The target was a lysozyme from Pseudomonadota, a member of the enzyme family that cleaves bacterial cell wall peptidoglycan. The site was a patch of helices and loops toward its C-terminus, approached by a 68-residue helical minibinder.

Target sequence: MTKSKSLPAIGQSDRDLAAMLERHEGRRAHPYRDQVGKLTIGVGRNLDDRGLSAEEIDMLLAHDIAIARAGCRALFPAFDGFGRKRQAALISMAFNLGQTRLACFRRMRAAINDGNWIGASHEALDSYWAGQVGHRAQEIATLLRSSSKPG

Starting binder: MSEEEIRKLTREAIEKSEDEEETEKALGRLYKKLLKIVAEEIGEEEAKKLVYEIIDKVWPEVAKEKAN

Structure prediction before any mutation:
Amino acid sequence: MTKSKSLPAIGQSDRDLAAMLERHEGRRAHPYRDQVGKLTIGVGRNLDDRGLSAEEIDMLLAHDIAIARAGCRALFPAFDGFGRKRQAALISMAFNLGQTRLACFRRMRAAINDGNWIGASHEALDSYWAGQVGHRAQEIATLLRSSSKPG
Amino acid sequence: MSEEEIRKLTREAIEKSEDEEETEKALGRLYKKLLKIVAEEIGEEEAKKLVYEIIDKVWPEVAKEKAN
Repeated sequence: MTKSKSLPAIGQSDRDLAAMLERHEGRRAHPYRDQVGKLTIGVGRNLDDRGLSAEEIDMLLAHDIAIARAGCRALFPAFDGFGRKRQAALISMAFNLGQTRLACFRRMRAAINDGNWIGASHEALDSYWAGQVGHRAQEIATLLRSSSKPG
Repeated sequence: MSEEEIRKLTREAIEKSEDEEETEKALGRLYKKLLKIVAEEIGEEEAKKLVYEIIDKVWPEVAKEKAN
């Protein structure tokens, strides 16, 4: 099974309650400080005091991996056929950079399209991103060069 | 080396770059040079923080200016 888990859905019996909560609390995609200074997001979620549960962290991570994978599929037509290590490297880059910034690595993308994984690893390292992530960039470059089974 | 000098060098590198890919490369090379110089003065850990803070602040500003 390769599909990621969905976030829990609001049940039918709770739809009116959820609408009321959104009216009372608001719905905010970006953090704000409430009237007593607590960092808050979403529908009244107090980040300072409550934070995120382990389940919520896992769900956000799965969602963000799915976004990064979709970005890789958009940028690399043959992506699903790459070896698992190469897929992981590219997903990690998309996760960190976002699709728009990764798209600007045109020399790396051309190298990958030509099957030149050594060249791709060099182009990934020739970047400000590589400086930002430090030793992670070397690990990712090694994964790009690594032959592995698709997965 | 002063923070203003780092900002100036960062701006110049971005302004000389034809596109975002060249900017990415230029800033990567600039970062490496600045890190060596600044680390001799204040240590590697503090140098990383300072140089990144400056580059990450200047880059969006200059990119916005170039888009206008």

All structures and binding effects here were computed, and none was tested at the bench. Each design was made from the best one so far, the working design, and its mutations were dropped unless I say they were kept. Mutations always refer to the binder.

The first design was D19L/E24H. Asp19, in a binder loop, had formed a salt bridge with target Arg106. Glu24, on helix 2, had paired with target Arg101, rested against Phe105, Ser127 and Tyr128, and hydrogen-bonded to the backbone of Tyr128 and Trp129. The variant was predicted to fall far short of the working design. It gave no reliable pose, and removing two acids that faced arginines was a plausible cause.

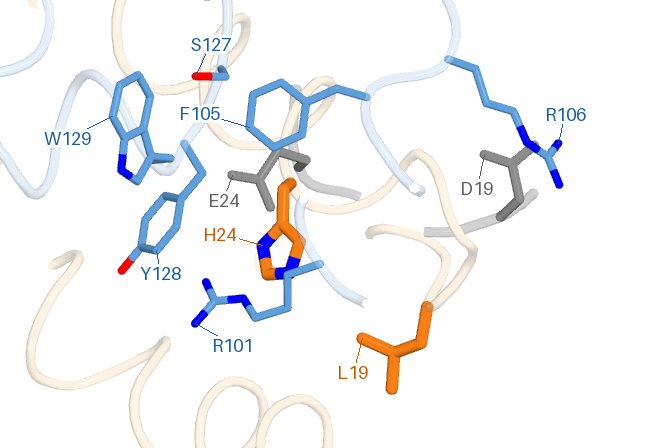
D19L/E24H near target Arg101, Arg106 and Tyr128, with old side chains gray, new ones orange and target residues blue. Dashes in these pictures mark polar contacts in a single prediction; a bond that most other predictions lack is treated as absent in the text.

E21D shortened an acid on helix 2 that had touched target Cys104, bonded to the backbone of Arg106 and Arg107, and paired with Arg106, while lying near the negative Glu123. One would expect this variant to bind more tightly, and it became the working design. Asp21 formed salt bridges with both arginines and a backbone hydrogen bond with Cys104. The shorter chain probably kept the charge near the arginines and away from Glu123.

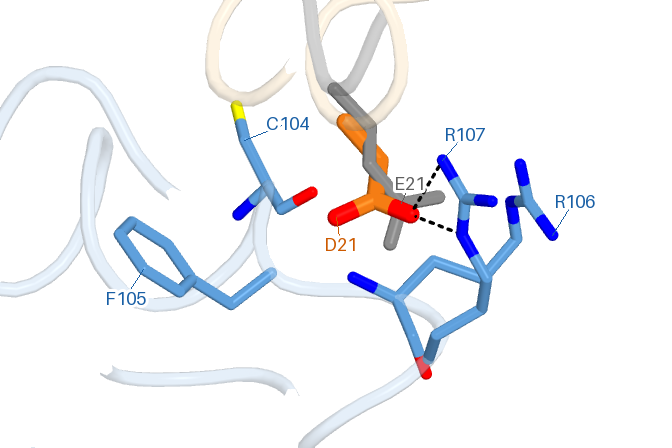
E21D beside target Cys104, Phe105, Arg106 and Arg107.

E20D/L27I altered two helix 2 residues: Glu20 had leaned on target Cys104, and Leu27 on Tyr128. The pair greatly weakened the predicted association, leaving no dependable model of the complex. Both swaps were chemically conservative, so reach or shape may have mattered, though this design could not separate them.

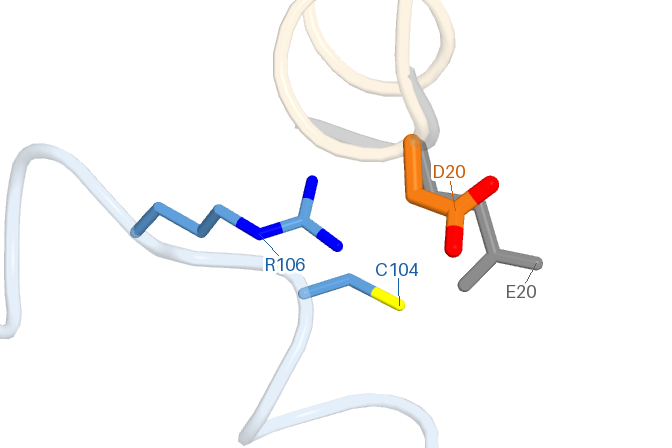
E20D beside target Cys104 and Arg106.

E3R/K36P changed positions on helices 1 and 2 that had made no lasting contact with the target. Computed affinity stayed about level. Neither new residue engaged the target, which probably explained the tolerance, although binder Tyr31 lost its contact with target Tyr128.

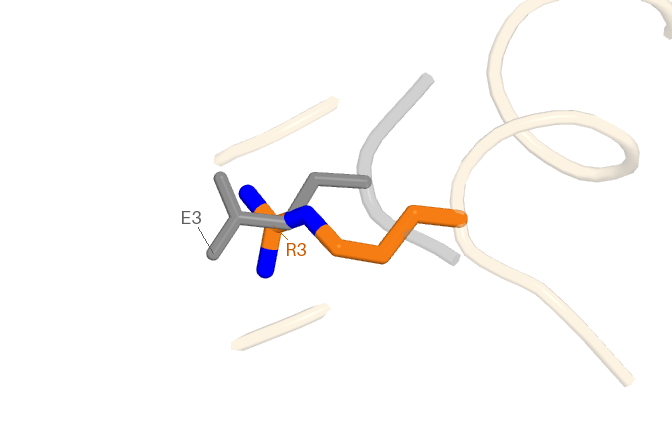
E3R, with no target residue close enough to draw.

Next came K33R/Y52F/D56N. Lys33 had no regular partner, while on helix 3 Tyr52 had lain against target Tyr128 and Gln132, and Asp56 had hydrogen-bonded to Tyr128. The variant's modeled hold was far looser than the working design's. No trustworthy pose emerged, and the old contacts offered little explanation for such a drop from mild substitutions.

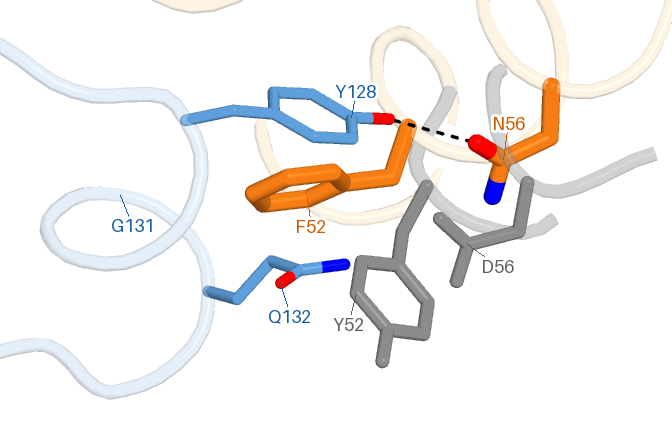
Y52F/D56N near target Tyr128, Gly131 and Gln132.

K36P/Y52F/D56N combined the same two changes around target Tyr128 with proline at the noncontacting position 36. The models suggested a more potent binder, and all three mutations were kept. Phe52 touched target Gly131 as well as Tyr128 and Gln132, and Asn56 both hydrogen-bonded to Tyr128 and nestled against it, while binder Tyr31 lost that contact. Closer packing may have helped. Still, the previous design differed only at positions 33 and 36, both away from the target, so the contacts did not explain the reversal.

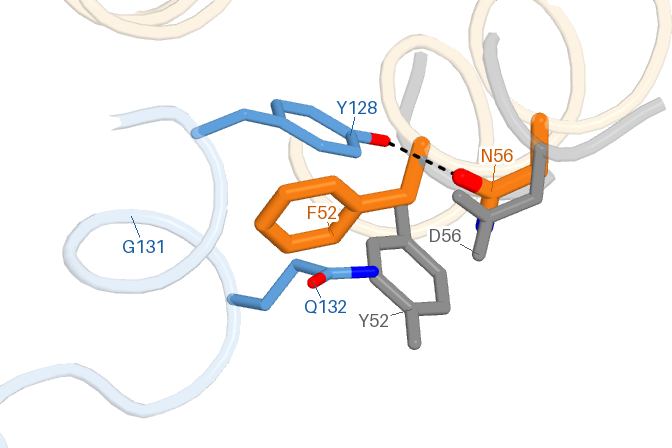
Y52F/D56N with target Tyr128, Gly131 and Gln132.

D19Y replaced the loop acid that had paired with target Arg106. In the predictions, it underperformed the working design by a wide margin. Tyr19 found no stable partner, binder Asp21 lost its salt bridge to Arg107, and binder Lys25 lost hydrogen bonds to the backbone of Glu123 and Asp126. As a lone mutation, this was good evidence that Asp19 helped seat the neighboring residues too.

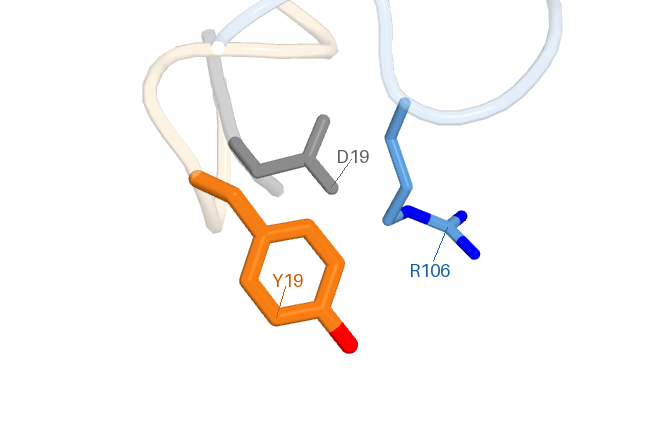
D19Y beside target Arg106.

D19Q/I55F changed that same partner of Arg106, along with Ile55, which had sat against target Tyr128 from helix 3. One would expect much weaker binding from this variant, which could not be placed reliably. Glutamine could hydrogen-bond but had no charge to offer the arginine, and phenylalanine may have crowded Tyr128. Either could have been responsible.

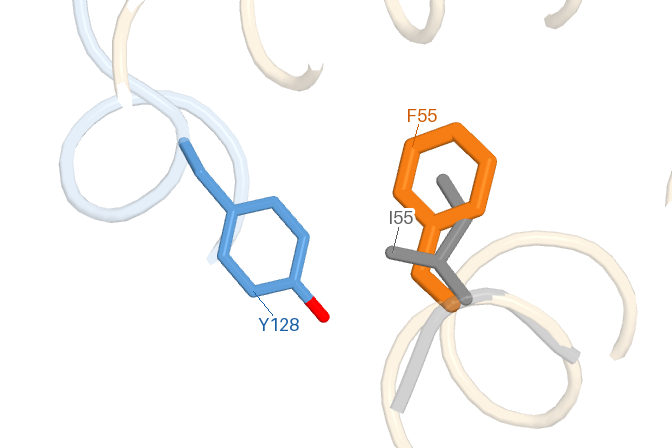
I55F beside target Tyr128.

E24I/F52K replaced Glu24, the link to target Arg101 and the Tyr128 and Trp129 backbone, and Phe52, which had covered Tyr128, Gly131 and Gln132. The modeled association weakened sharply, with no convincing pose. Isoleucine could not supply the acid's polar interactions, and lysine put a charge where a ring had packed, so both were suspects.

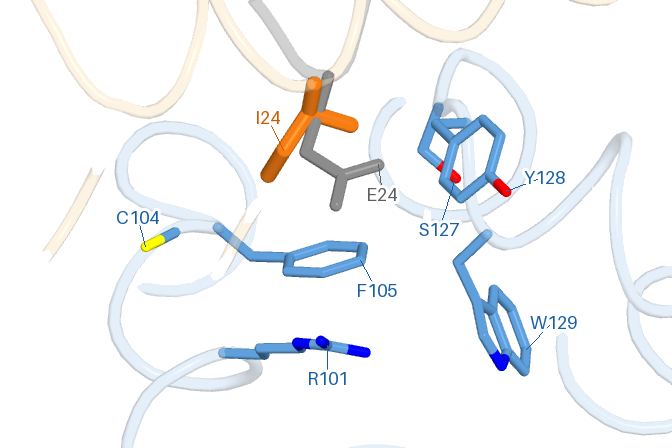
E24I near target Arg101, Phe105, Tyr128 and Trp129.

N56D/W59R involved two helix 3 neighbors of target Tyr128: Asn56 had bonded to it and packed against it, and Trp59 had rested on it. Predicted affinity remained roughly unchanged. Asp56 preserved both contacts, whereas Arg59 left Tyr128 and lay near the like-charged Arg101. The tryptophan seemed dispensable in this setting, although the two mutations might have offset each other.

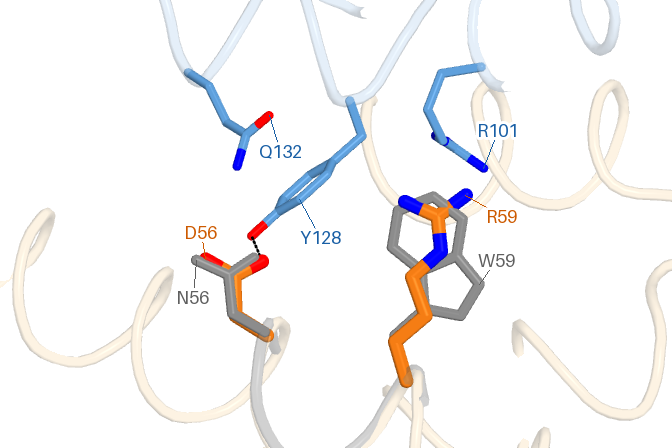
N56D/W59R near target Arg101, Tyr128 and Gln132.

In E22D/V51L, Glu22 on helix 2 had only grazed target Arg106 and Arg107, and Val51 on helix 3 had made no persistent contact. The predicted hold was firmer, and both mutations joined the working design. Asp22 formed salt bridges with both arginines, while Leu51 just brushed Tyr128. Binder Asp21 traded its Arg106 salt bridge for a hydrogen bond to the Arg107 backbone, and binder Lys25 lost two hydrogen bonds to the target backbone. The new charge pairs were the likelier benefit, but neither mutation was tried alone.

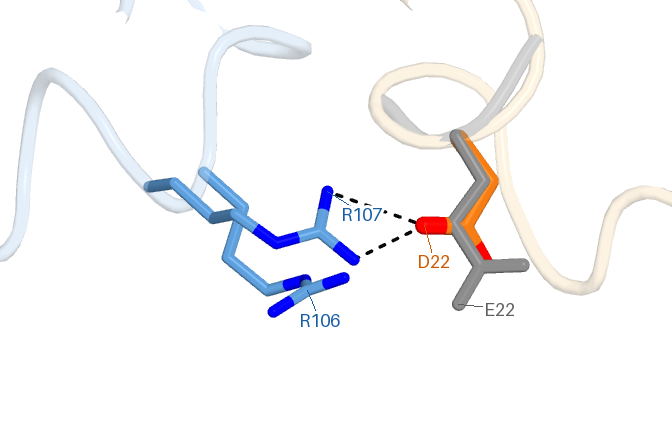
E22D beside target Arg106 and Arg107.

D19S/E24D/I55G shrank three residues: Asp19 opposite target Arg106, Glu24 between Arg101 and the Tyr128 backbone, and Ile55 against the Tyr128 side chain. The calculations pointed to a far less potent binder. Ser19 had no consistent contact, and Gly55 hardly reached Tyr128. Asp24 still engaged Arg101 and Tyr128 but lost Phe105 and the Trp129 hydrogen bond. Binder Asp21 and Asp22 each lost a link to Arg106, and the few contacts gained elsewhere apparently could not compensate.

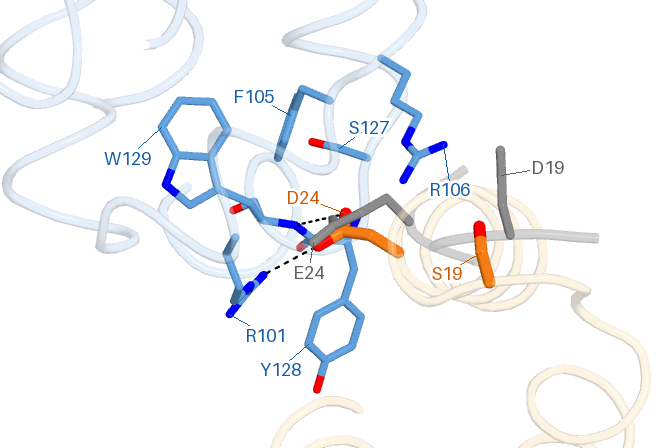
D19S/E24D near target Arg101, Phe105, Arg106, Tyr128 and Trp129.

R29E/W59Q reversed the charge of Arg29, the helix 2 partner of target Asp126, and replaced Trp59, which had bordered Tyr128. This design was predicted to trail the working design badly and yielded no credible pose. Since Trp59 had been replaced before at little apparent cost, I suspected mainly the acid placed opposite Asp126, though glutamine's effect was not isolated.

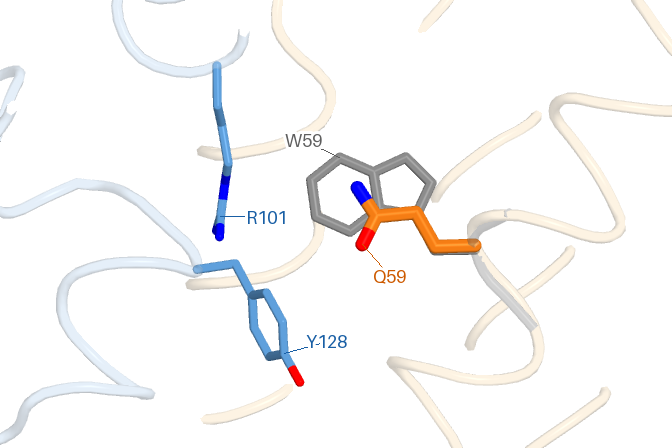
W59Q laid onto the earlier design's pose, near target Arg101 and Tyr128.

N56R put a long, positive side chain where Asn56 had hydrogen-bonded to and packed against target Tyr128. One would expect it to bind more weakly than the working design. Arg56 made no sustained contact, and binder Asp21 lost its hydrogen bond to the Arg106 backbone. Both aspartate and asparagine had bonded to Tyr128 from here, so a short polar group seemed the better fit.

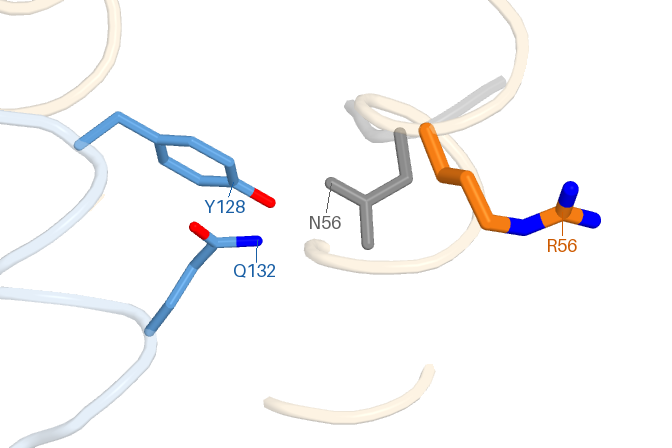
N56R near target Tyr128 and Gln132.

D21M/L27V replaced Asp21, which had paired with target Arg107 and bonded to the Arg106 and Arg107 backbone, and Leu27, which had lain on Tyr128. The computed association became much weaker. Met21 scarcely touched Arg106, and binder Asp22 lost both salt bridges, while Val27 still reached Tyr128. Disruption of the acidic cluster was a likely cause, but the valine could have contributed.

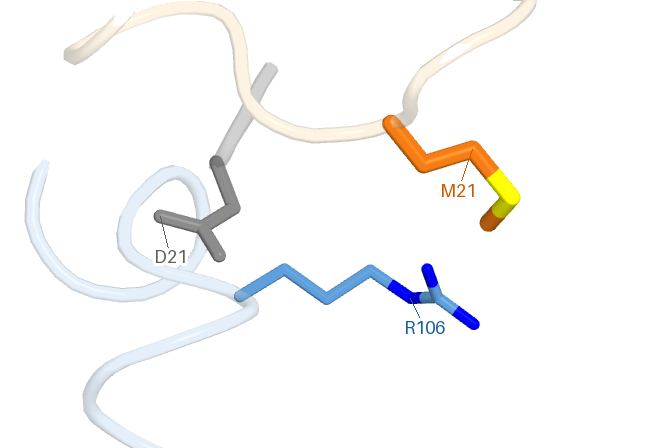
D21M beside target Arg106, with the old binder laid onto the new pose.

L27I on its own swapped the leucine against target Tyr128 for its isomer. Predicted affinity fell steeply. Ile27 still contacted Tyr128, yet binder Asp21 lost its Arg106 backbone bond and its packing on Arg107, and Asp22 lost its Arg106 salt bridge. Branching next to the backbone may have shifted how helix 2 sat, which would also fit the earlier designs carrying isoleucine or valine here.

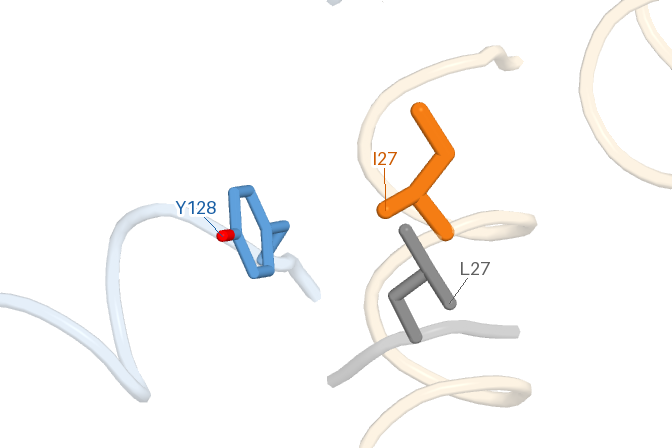
L27I beside target Tyr128.

L27G/R29K/I55E changed Leu27 and Ile55, both in contact with target Tyr128, and Arg29, which had paired with Asp126. The variant's predicted hold was far looser, and its position on the target was uncertain. Lysine preserved the positive charge, so the loss of two hydrophobic surfaces around Tyr128 seemed the more probable cause.

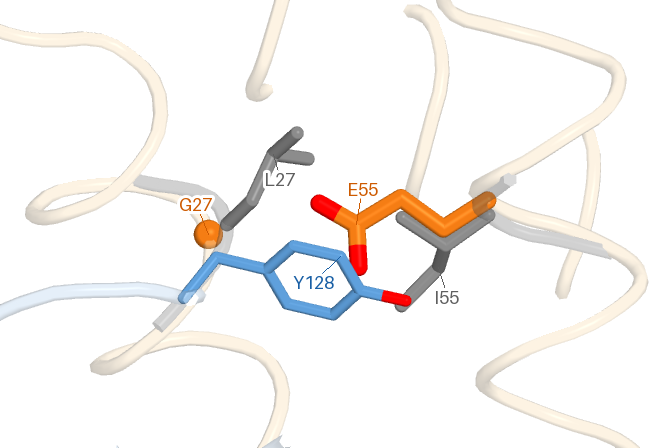
L27G/I55E laid onto the earlier design's pose, beside target Tyr128.

E24I/I55V removed the acid linking target Arg101 to the Tyr128 and Trp129 backbone and trimmed Ile55, another contact of Tyr128. Modeling suggested a much less potent binder, without a settled pose. Losing the polar network at position 24 was the larger chemical change, though the smaller valine may also have cost some packing.

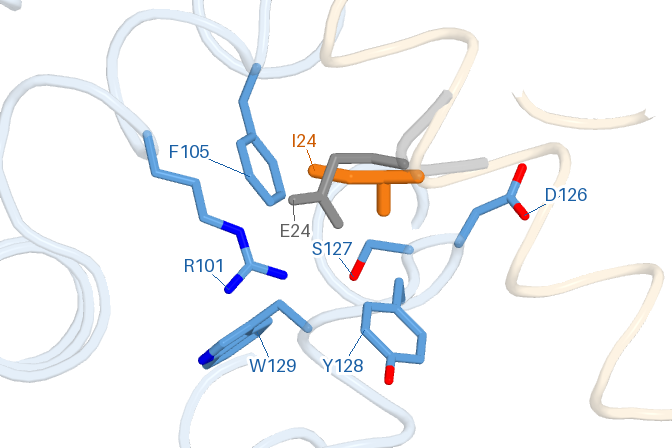
E24I laid onto the earlier design's pose, near target Arg101, Phe105, Tyr128 and Trp129.

E20Y/E24I/F52Y replaced Glu20 against target Cys104, Glu24 opposite Arg101, and Phe52 over Tyr128, Gly131 and Gln132. It was predicted to perform far below the working design, and no binding pose was well supported. Tyrosine at 52 had been compatible with the starting complex, so suspicion fell on the other two, particularly Ile24, which had accompanied a large drop every time.

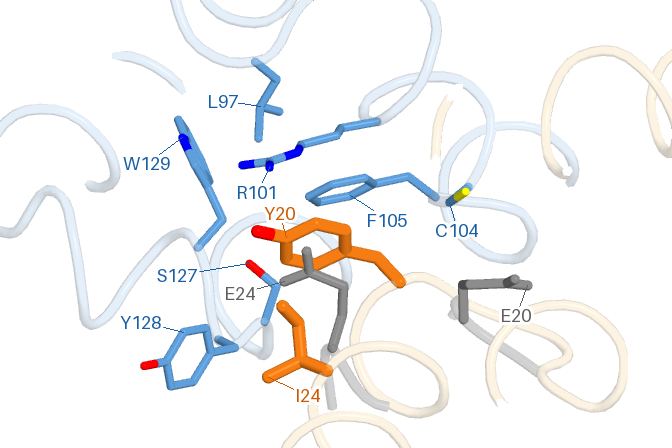
E20Y/E24I near target Arg101, Cys104, Phe105 and Tyr128.

The best design overall carried E21D/E22D/K36P/V51L/Y52F/D56N. It was predicted to bind far better than the starting binder, with a confidently modeled interface.

Final binder: MSEEEIRKLTREAIEKSEDEDDTEKALGRLYKKLLPIVAEEIGEEEAKKLLFEIINKVWPEVAKEKAN

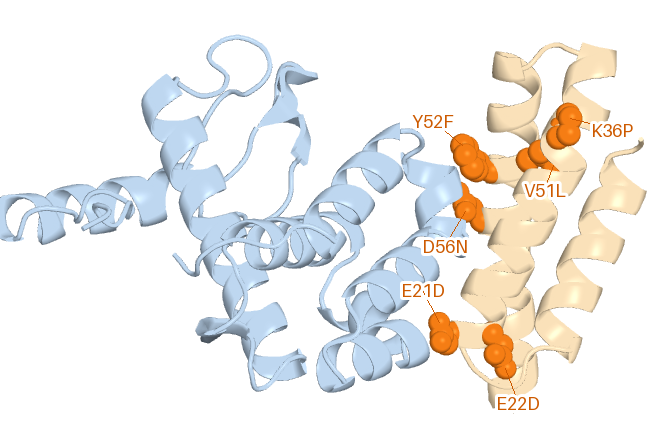
The final complex, with the target pale blue, the binder pale orange and side chains that differ from the start as orange spheres.

Taken together, the predictions favored a binder that met the target's arginines with acids and enclosed its Tyr128. Aspartates at binder positions 19, 21 and 22 suited target Arg106 and Arg107, with single mutations supporting the first two. Glu24 tied target Arg101 to the Tyr128 and Trp129 backbone, and every design replacing it fared much worse, although it was never changed alone. Binder Lys25 and Arg29 supplied positive charge opposite target Asp126, with Lys25 also reaching Glu123.

Around target Tyr128, the models favored leucine specifically at binder position 27, an aromatic ring at 52, isoleucine at 55 and a short hydrogen-bonding residue, asparagine or aspartate, at 56. The support for 52 and 55 came only from combined mutations, and Trp59 appeared less critical. The changes to avoid were neutralizing the acids that faced the arginines, putting a beta-branched residue at 27 or arginine at 56, and probably placing an acid opposite Asp126 or stripping hydrophobic cover from Tyr128.